# Substitutions in a minibinder against a Paenibacillus DUF3219 protein

The target was a DUF3219 domain-containing protein from Paenibacillus.

Target sequence: MTHSDTPVLIRLGDLEIQATQYEDKLFSPSGNSSEPERKWISFDFVITGGQEYHDVTTLLYHPTVEVQVPDRQLQFQAAVHNYFTSVPRLEKDSDTVDVHLELIETIPSNG

Starting binder sequence: NHYPHTRYFIRLYPLPGGRRLFTMVDNEGNPGLMIVERIPGYPDLFRATFIAEGDVEEIIVSDSELPYLMDRWMEFVDEYYERKRARQQ

Co-folded model of the target and the binder:
Amino acid sequence: MTHSDTPVLIRLGDLEIQATQYEDKLFSPSGNSSEPERKWISFDFVITGGQEYHDVTTLLYHPTVEVQVPDRQLQFQAAVHNYFTSVPRLEKDSDTVDVHLELIETIPSNG
Amino acid sequence: NHYPHTRYFIRLYPLPGGRRLFTMVDNEGNPGLMIVERIPGYPDLFRATFIAEGDVEEIIVSDSELPYLMDRWMEFVDEYYERKRARQQ
Repeated sequence: MTHSDTPVLIRLGDLEIQATQYEDKLFSPSGNSSEPERKWISFDFVITGGQEYHDVTTLLYHPTVEVQVPDRQLQFQAAVHNYFTSVPRLEKDSDTVDVHLELIETIPSNG
Repeated sequence: NHYPHTRYFIRLYPLPGGRRLFTMVDNEGNPGLMIVERIPGYPDLFRATFIAEGDVEEIIVSDSELPYLMDRWMEFVDEYYERKRARQQ
């Protein structure tokens, strides 16, 4: 049971996001039981205004980001697994964009 | 109001090597691509490659320029399709 009707606070690096449709689970790579399970989160949120849009999109260019979900006692390094939006260009500070984002825990490559 | 009649549907696909593929489709169905990668050895620099059909542009951007990268990509794609429409008249 990882779905909530109330907003969930998520921190992505320095950004704080009030997420809806929040879901988390453990992801197990298919066909390789020797690899550790990875944390996975999925959620929707709303971007308001161009500054928040720039802050969020800037995170997408980096290979990893720190994720914190305090209500779930989760903290991990993650990569963006999925991202999509339907209105990415904001013309007014009051304009909003709905965003879907999925992140999956990264496993450090120790070589 | 650089693009008063254009909306964009954008999706990210992670690629091997830490690269990021962004796809766009505007509300007229015109597609564009952008590939972004961090430059090895230069953690504050990124290479962005814009693609609209056969037109390709590469730029190098710093961390301070990243917030505006998608605007530059959209401008590139819009300018390409504007030129294409003009040639078809």

All structures and effects on binding described here came from computation, not from experiment.

## Step 1

The Ile10Lys/Asp71Ala variant was predicted to bind less tightly than the running best, here the starting design. Binder Ile10 had made a backbone hydrogen bond with target Thr85, while Asp71 only grazed target His54. The variant could not be placed reliably, leaving the cause unclear, and was dropped.

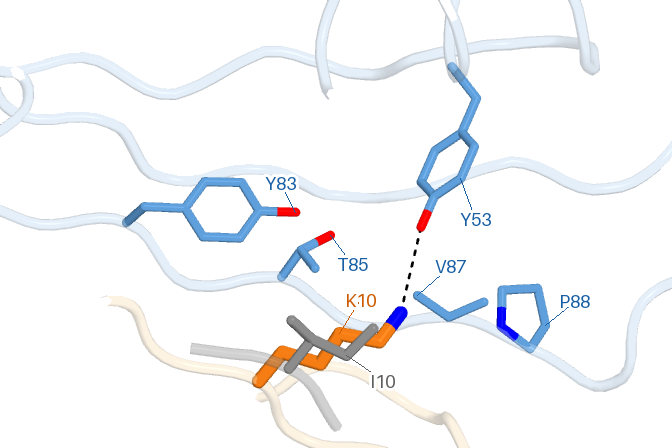
Ile10Lys near target Tyr53, Tyr83 and Thr85, with the old side chain gray, the new one orange and target residues blue. Each close-up shows one of several predicted models, with close polar atoms joined by dashes; the text follows the consensus of the predictions, so the two can differ.

## Step 2

Set against the running best, Tyr3His/Phe9Trp/Tyr68Phe was about equal in computed binding. Binder Trp9 rested on target Ser86 as phenylalanine had, and Phe68 kept tyrosine's contact with target His54. His3 added only a faint touch on target Arg89. These aromatic swaps changed little, and none was kept.

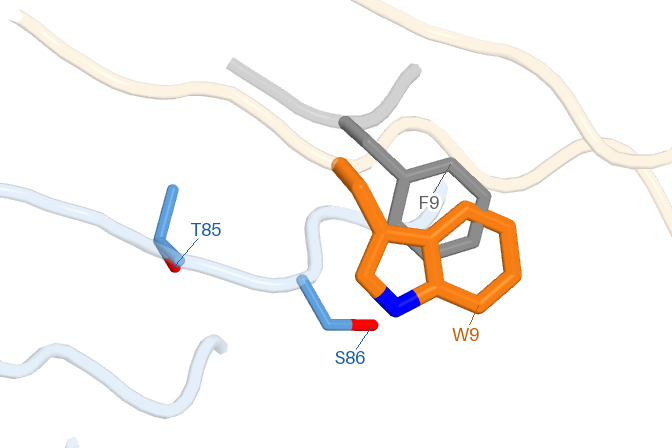
Phe9Trp beside target Thr85 and Ser86.

## Step 3

The predicted effect of Ile10Tyr with Pro14Trp was that binding became much weaker. Both put large rings into the binder's first strand, where Ile10 had paired with target Thr85 and Pro14 had brushed target Val80 and His81. Crowding was plausible, but no dependable pose emerged to show it. The starting design stayed.

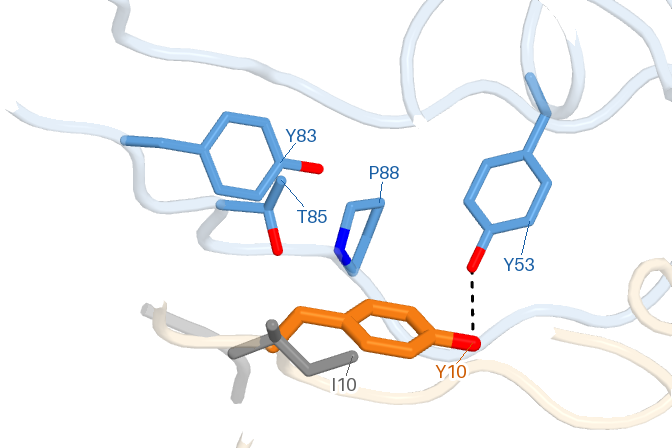
Ile10Tyr among target Tyr53, Tyr83, Thr85 and Pro88.

## Step 4

The Phe9Trp/Val36Leu variant was predicted to bind more tightly, and became the running best. Binder Leu36 lay against target Tyr61 as valine had, but position 9 moved from target Ser86 to Phe84, an aromatic partner suited to tryptophan's broad ring.

The binder's first strand had slid by two residues. Its Ile10 now paired with target Tyr83 instead of Thr85, and its Leu12 with target His81 instead of Tyr83. Binder Tyr3 also reached target Phe84 and hydrogen-bonded to target His100. Since Trp9 had brought no gain in the company of step 2's substitutions, it could not take the credit alone.

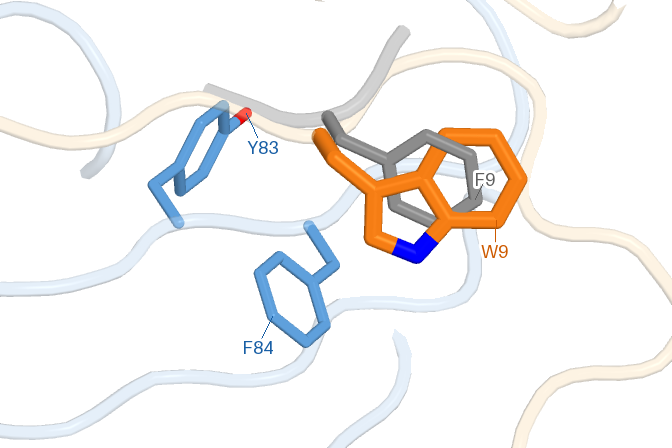
Phe9Trp near target Tyr83 and Phe84, with the old binder overlaid on the new pose.

## Step 5

Compared with the new running best, Tyr3Phe/Arg7Pro/Tyr68Phe was far inferior in modelled binding and was discarded. Binder Phe3 touched more of the target but, lacking a hydroxyl, lost the hydrogen bond to target His100. Pro7 gave up arginine's backbone bond with target Thr85 and its contact with Ser86, and binder Phe68 left target His54. Proline has neither a long side chain nor a backbone NH, which may have hurt this strand.

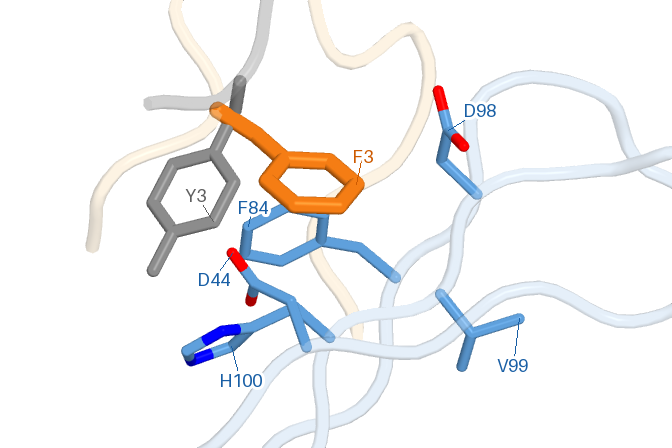
Tyr3Phe among target Asp44, Phe84, Asp98, Val99 and His100.

## Step 6

Tyr3Leu, Arg7Ala and Ile10Trp together were expected to weaken binding sharply. In the binder, Tyr3 had bonded to target His100, Arg7 to target Thr85, and Ile10 had both paired with and leaned on target Tyr83. With all three altered and no trustworthy pose, the loss could not be apportioned. None was retained.

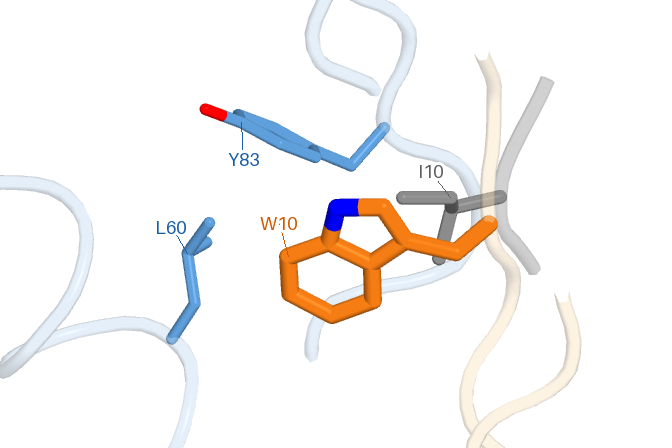
Ile10Trp near target Leu60 and Tyr83.

## Step 7

The Tyr3Asn/Tyr8Trp variant was predicted to bind much less tightly and was set aside. Binder Trp8 preserved the backbone bond with target Thr85 and the contact with Pro88, while its packing moved from Thr85 to Val87. Binder Asn3 held neither target Phe84 nor His100, so losing that ring may have been the greater cost.

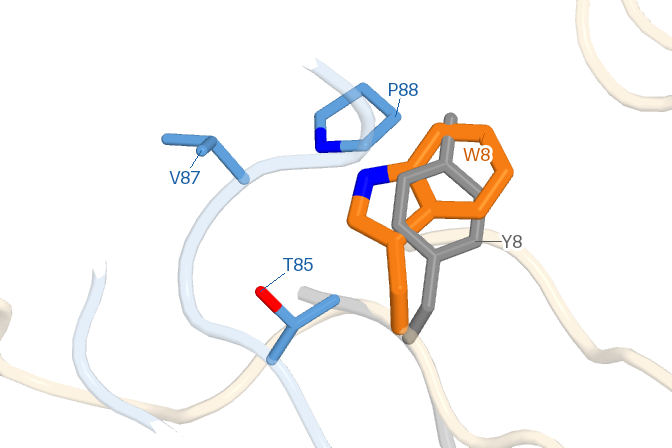
Tyr8Trp beside target Thr85, Val87 and Pro88.

## Step 8

Against the running best, computed binding for Tyr3Gln/Phe22Met/Leu36Phe was far poorer. Binder Gln3 lost tyrosine's contacts. Phe36 still met target Tyr61, but Met22 only skimmed it and left target Leu60, suggesting that a flexible chain covered this hydrophobic patch less well than a ring. The pose also shifted, with binder Tyr8 pairing with target Val87 instead of Thr85. The variant was dropped.

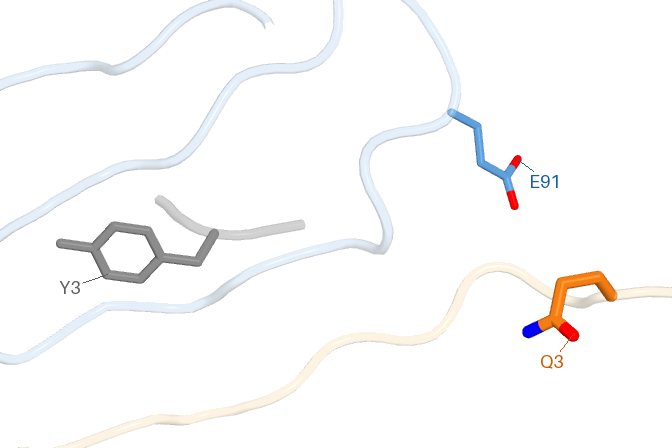
Tyr3Gln and target Glu91, with the old binder overlaid on the new pose.

## Step 9

The predicted result of Tyr8Phe, Ile10Leu and Asp71Val was a large loss of binding, so none carried forward. Binder Tyr8 and Ile10 had paired with the target strand, and Asp71 had hydrogen-bonded to target Tyr53, which valine's side chain cannot do. The strand substitutions were chemically mild, yet the complex could not be modelled with confidence.

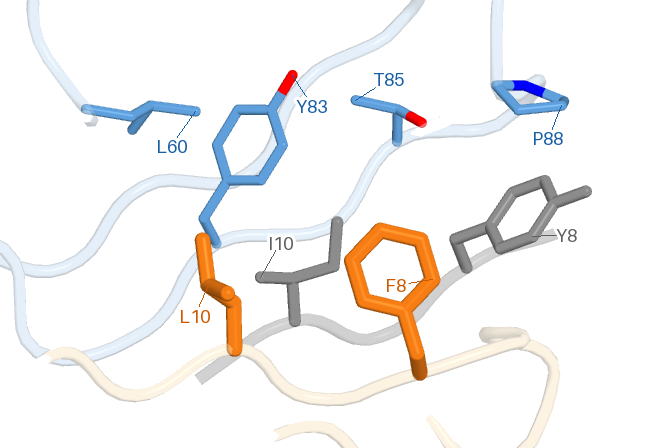
Tyr8Phe and Ile10Leu near target Leu60, Tyr83, Thr85 and Pro88.

## Step 10

The Pro14Ile/Gly54Asp variant was predicted to bind far less tightly and was rejected. Neither binder position had held a stable contact, and Ile14 gained only a light touch on target Val80. The pose nevertheless moved, pulling binder Tyr3 off target Phe84 and His100. Proline and glycine have unusual backbone preferences, so the effect may have been indirect.

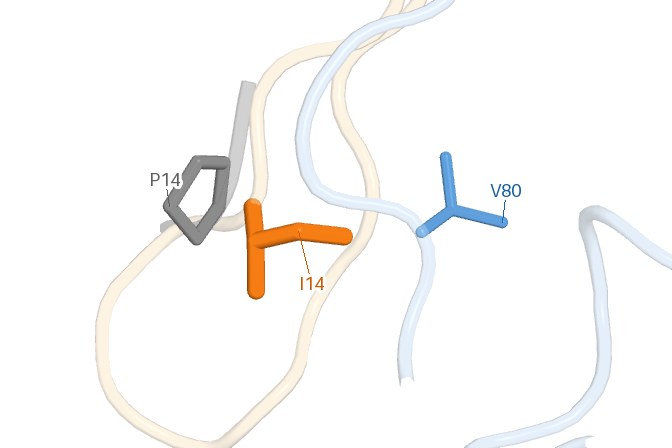
Pro14Ile near target Val80, with the old binder overlaid on the new pose.

## Step 11

Next to the running best, Tyr3His/Pro14Ile was inferior in modelled binding. Binder His3 lost target Phe84 and His100, and Ile14 again just reached target Val80. The strand slid back, pairing binder Ile10 with target Thr85. Histidine had been tolerated in step 2, perhaps because Tyr3 then had no contacts to lose. Neither substitution was kept.

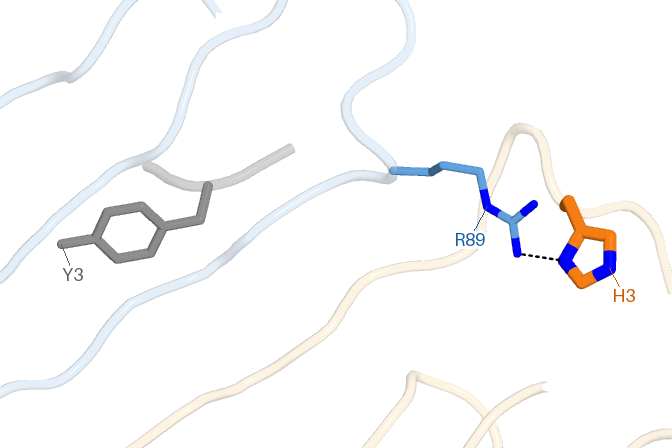
Tyr3His and target Arg89, with the old binder overlaid on the new pose.

## Step 12

Pro67Ala, Met70Phe and Asp71Gln were expected to make binding much weaker. All sat in the binder's helix, where Pro67 had nestled against target His54, Met70's backbone had bonded to target Tyr61, and Asp71 had bonded to target Tyr53. No credible pose remained to separate their effects, and the running best stood.

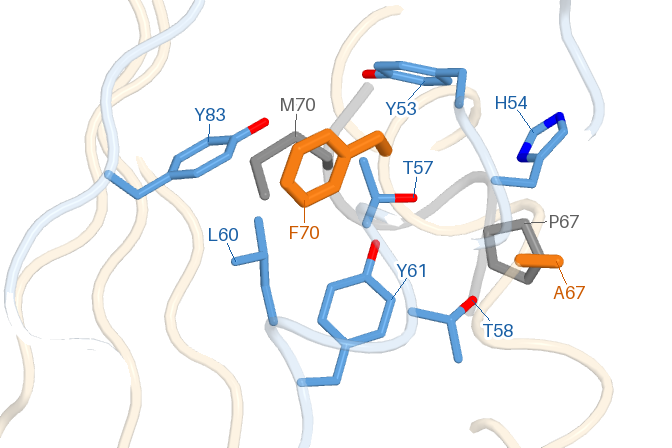
Met70Phe and Pro67Ala near target Tyr53, His54, Thr57 and Tyr61.

## Step 13

The Leu12Phe/Leu69Arg/Asp71Glu variant was predicted to bind much less tightly and was abandoned. Binder Leu12 had fitted against target Leu60 and Val80, Leu69 against target Tyr61, and Asp71 against target Tyr53 and Arg89. Larger side chains may have suited these sites poorly, though the pose was too uncertain to tell.

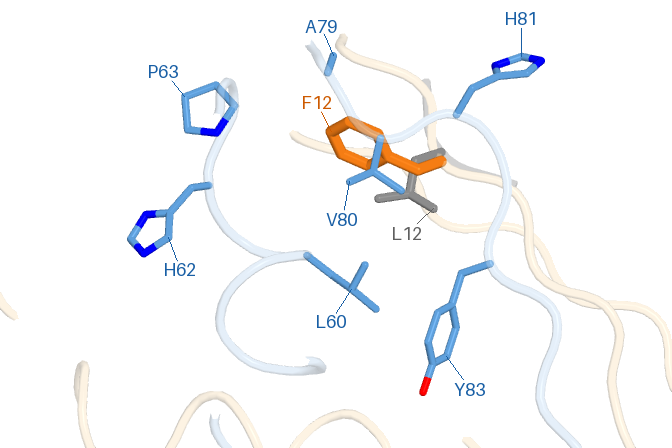
Leu12Phe near target Leu60, Val80 and Tyr83, with the variant overlaid on the earlier design's pose.

## Step 14

Set against the running best, Tyr3His/Thr6Gln was far inferior in computed binding. Binder Tyr3 and Thr6 had both contacted target Phe84, and neither replacement did, with Gln6 merely grazing target Ser86. Binder Arg7 also lost its backbone bond with target Thr85, suggesting that this end had loosened. The pair was dropped.

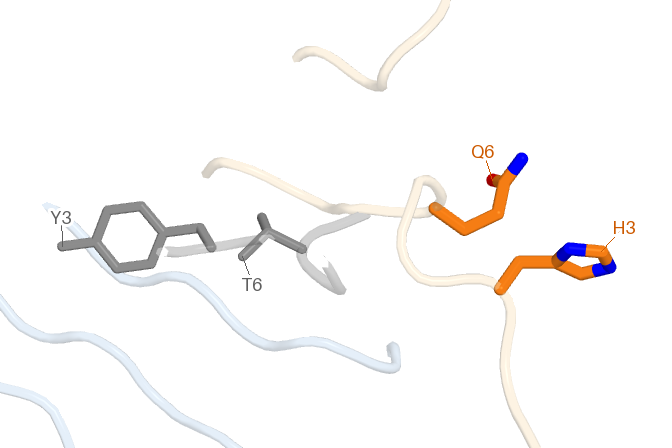
Tyr3His and Thr6Gln, with the old binder overlaid on the new pose and no target residue close enough to draw.

## Step 15

The expected effect of Phe22Asn, Leu69Phe and Asp71Glu was that binding became far weaker, and none was adopted. Binder Phe22 and Leu69 had both covered target Tyr61, while Asp71 had bonded to target Tyr53. Small, polar asparagine was presumably a poor stand-in for a ring, but no reliable pose was available to check this.

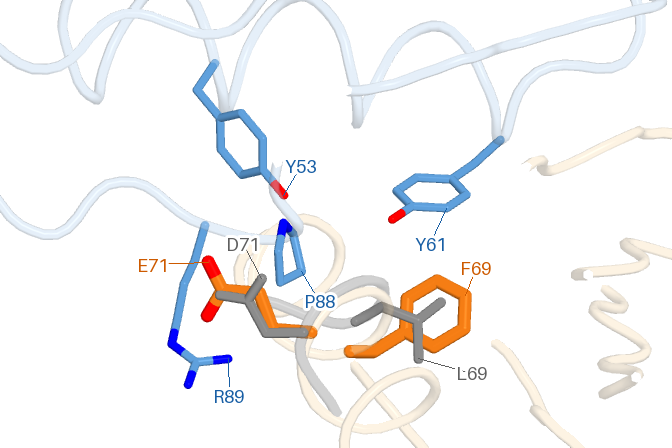
Asp71Glu and Leu69Phe near target Tyr53, Tyr61 and Arg89, with the variant overlaid on the earlier design's pose.

## Step 16

The Tyr8Asn/Pro67Ala variant was predicted to bind far less tightly and was discarded. Binder Tyr8 had lain across target Thr85 and Pro88, and Pro67 against target His54. Removing packing surface at separate sites may explain why the binder found no convincing placement.

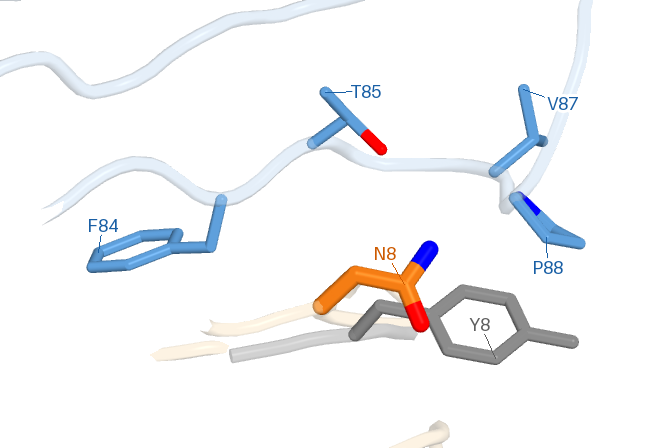
Tyr8Asn near target Phe84, Thr85, Val87 and Pro88.

## Step 17

Compared with the running best, His2Phe/Arg20Ser/Pro67Arg was inferior in modelled binding. Binder Arg67 stayed on target His54, adding a salt bridge to target Asp55 and a bond to the backbone of Gln51. However, short Ser20 lost arginine's hold on target His62 and Pro63, Phe2 lost a faint contact with target Gln21, and the shifted pose took binder Tyr3 off target His100. The gains apparently fell short of the losses, and the running best remained.

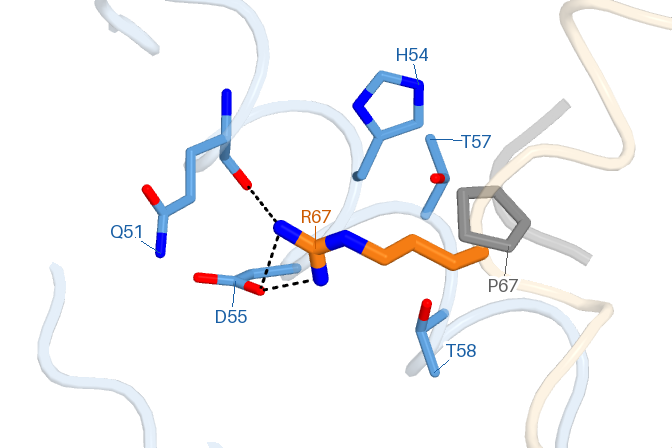
Pro67Arg among target Gln51, His54 and Asp55.

## Step 18

Thr6Gln, Leu36Val and Glu75Asp were expected to make binding much stronger, and this variant became the running best. Binder Asp75 formed a salt bridge with target Arg89, where glutamate had made no lasting contact. Val36, a reversion, still met target Tyr61, and Gln6 left target Phe84 to hover near Val87, Pro88 and Arg89.

The strand returned to its original pairing. Binder Tyr3 gave up target Phe84 and His100, but binder Arg7 bonded to target Ser86 and binder Asn1 to target Glu91. Similar Arg7 bonds had accompanied losses in steps 8 and 10, as had Gln6 in step 14. The salt bridge was therefore an attractive explanation, though no variant isolated it.

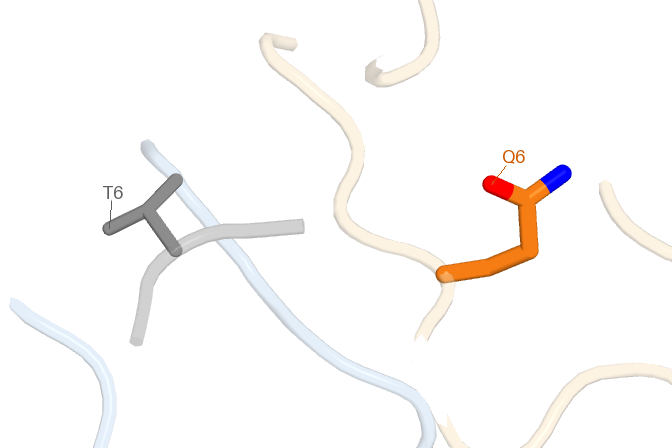
Thr6Gln, with the old binder overlaid on the new pose and no target residue close enough to draw.

## Step 19

The Phe22Met/Phe46Tyr/Asp78Glu variant was predicted to bind much less tightly and was not kept. Binder Met22 still touched target Leu60 and Tyr61, and Glu78 preserved the salt bridge to target Arg89. Binder Tyr46, however, lost target Tyr61 and His62, possibly because its hydroxyl fitted poorly there. The strand slid again, breaking the bonds from binder Asn1 and Arg7.

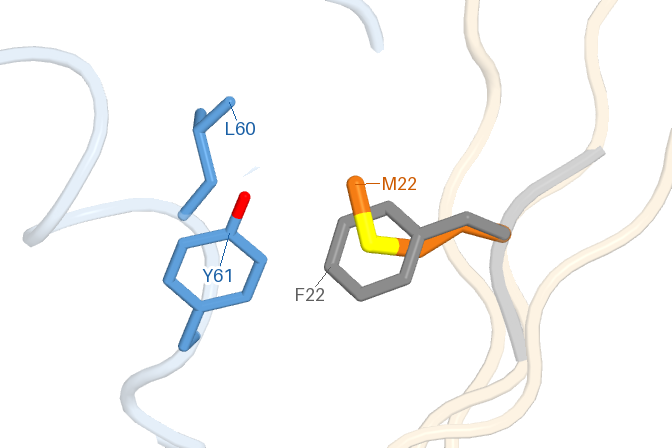
Phe22Met beside target Leu60 and Tyr61, with the old binder overlaid on the new pose.

## The overall best design

The best design came from step 18 and differed from the start by Thr6Gln, Phe9Trp and Glu75Asp. It had a confidently modelled interface and far stronger predicted binding than the starting design.

Final binder sequence: NHYPHQRYWIRLYPLPGGRRLFTMVDNEGNPGLMIVERIPGYPDLFRATFIAEGDVEEIIVSDSELPYLMDRWMDFVDEYYERKRARQQ

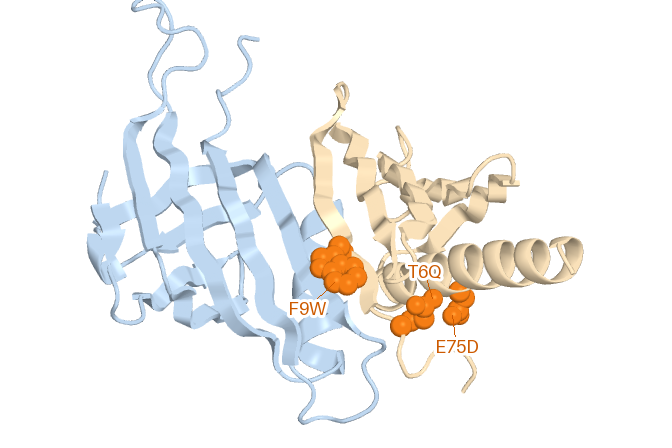
The whole final complex, with the target pale blue, the binder pale orange and side chains that differ from the start as orange spheres.

## What this target wants from a binder

The predictions favored a binder strand running along the target's, with backbone bonds from binder Tyr8, Ile10 and Leu12 to target Val87, Thr85 and Tyr83. Aromatics suited binder positions 8 and 9, and aliphatic side chains 10 and 12, while binder Arg7 and Arg11 supplied hydrogen bonds to target Ser86 and Asn82.

Around target Leu60 and Tyr61, they favored a hydrophobic cover, supplied by binder Phe22, Val36, Phe46, Leu66, Leu69 and Met70. Beside it, binder Pro67 and Tyr68 met target His54, and the long Arg20 reached the backbone of target Leu60, His62 and Pro63. Target Arg89 was best served by nearby acidic side chains, binder Asp75 and Asp78.

The predictions argued against polar residues in the hydrophobic cover, shortening binder Arg7 or Arg20, and replacing binder Ile10, Pro14, Phe22, Pro67 or Asp71. Every such variant fared worse, but each carried other substitutions too, so these warnings remained inferences.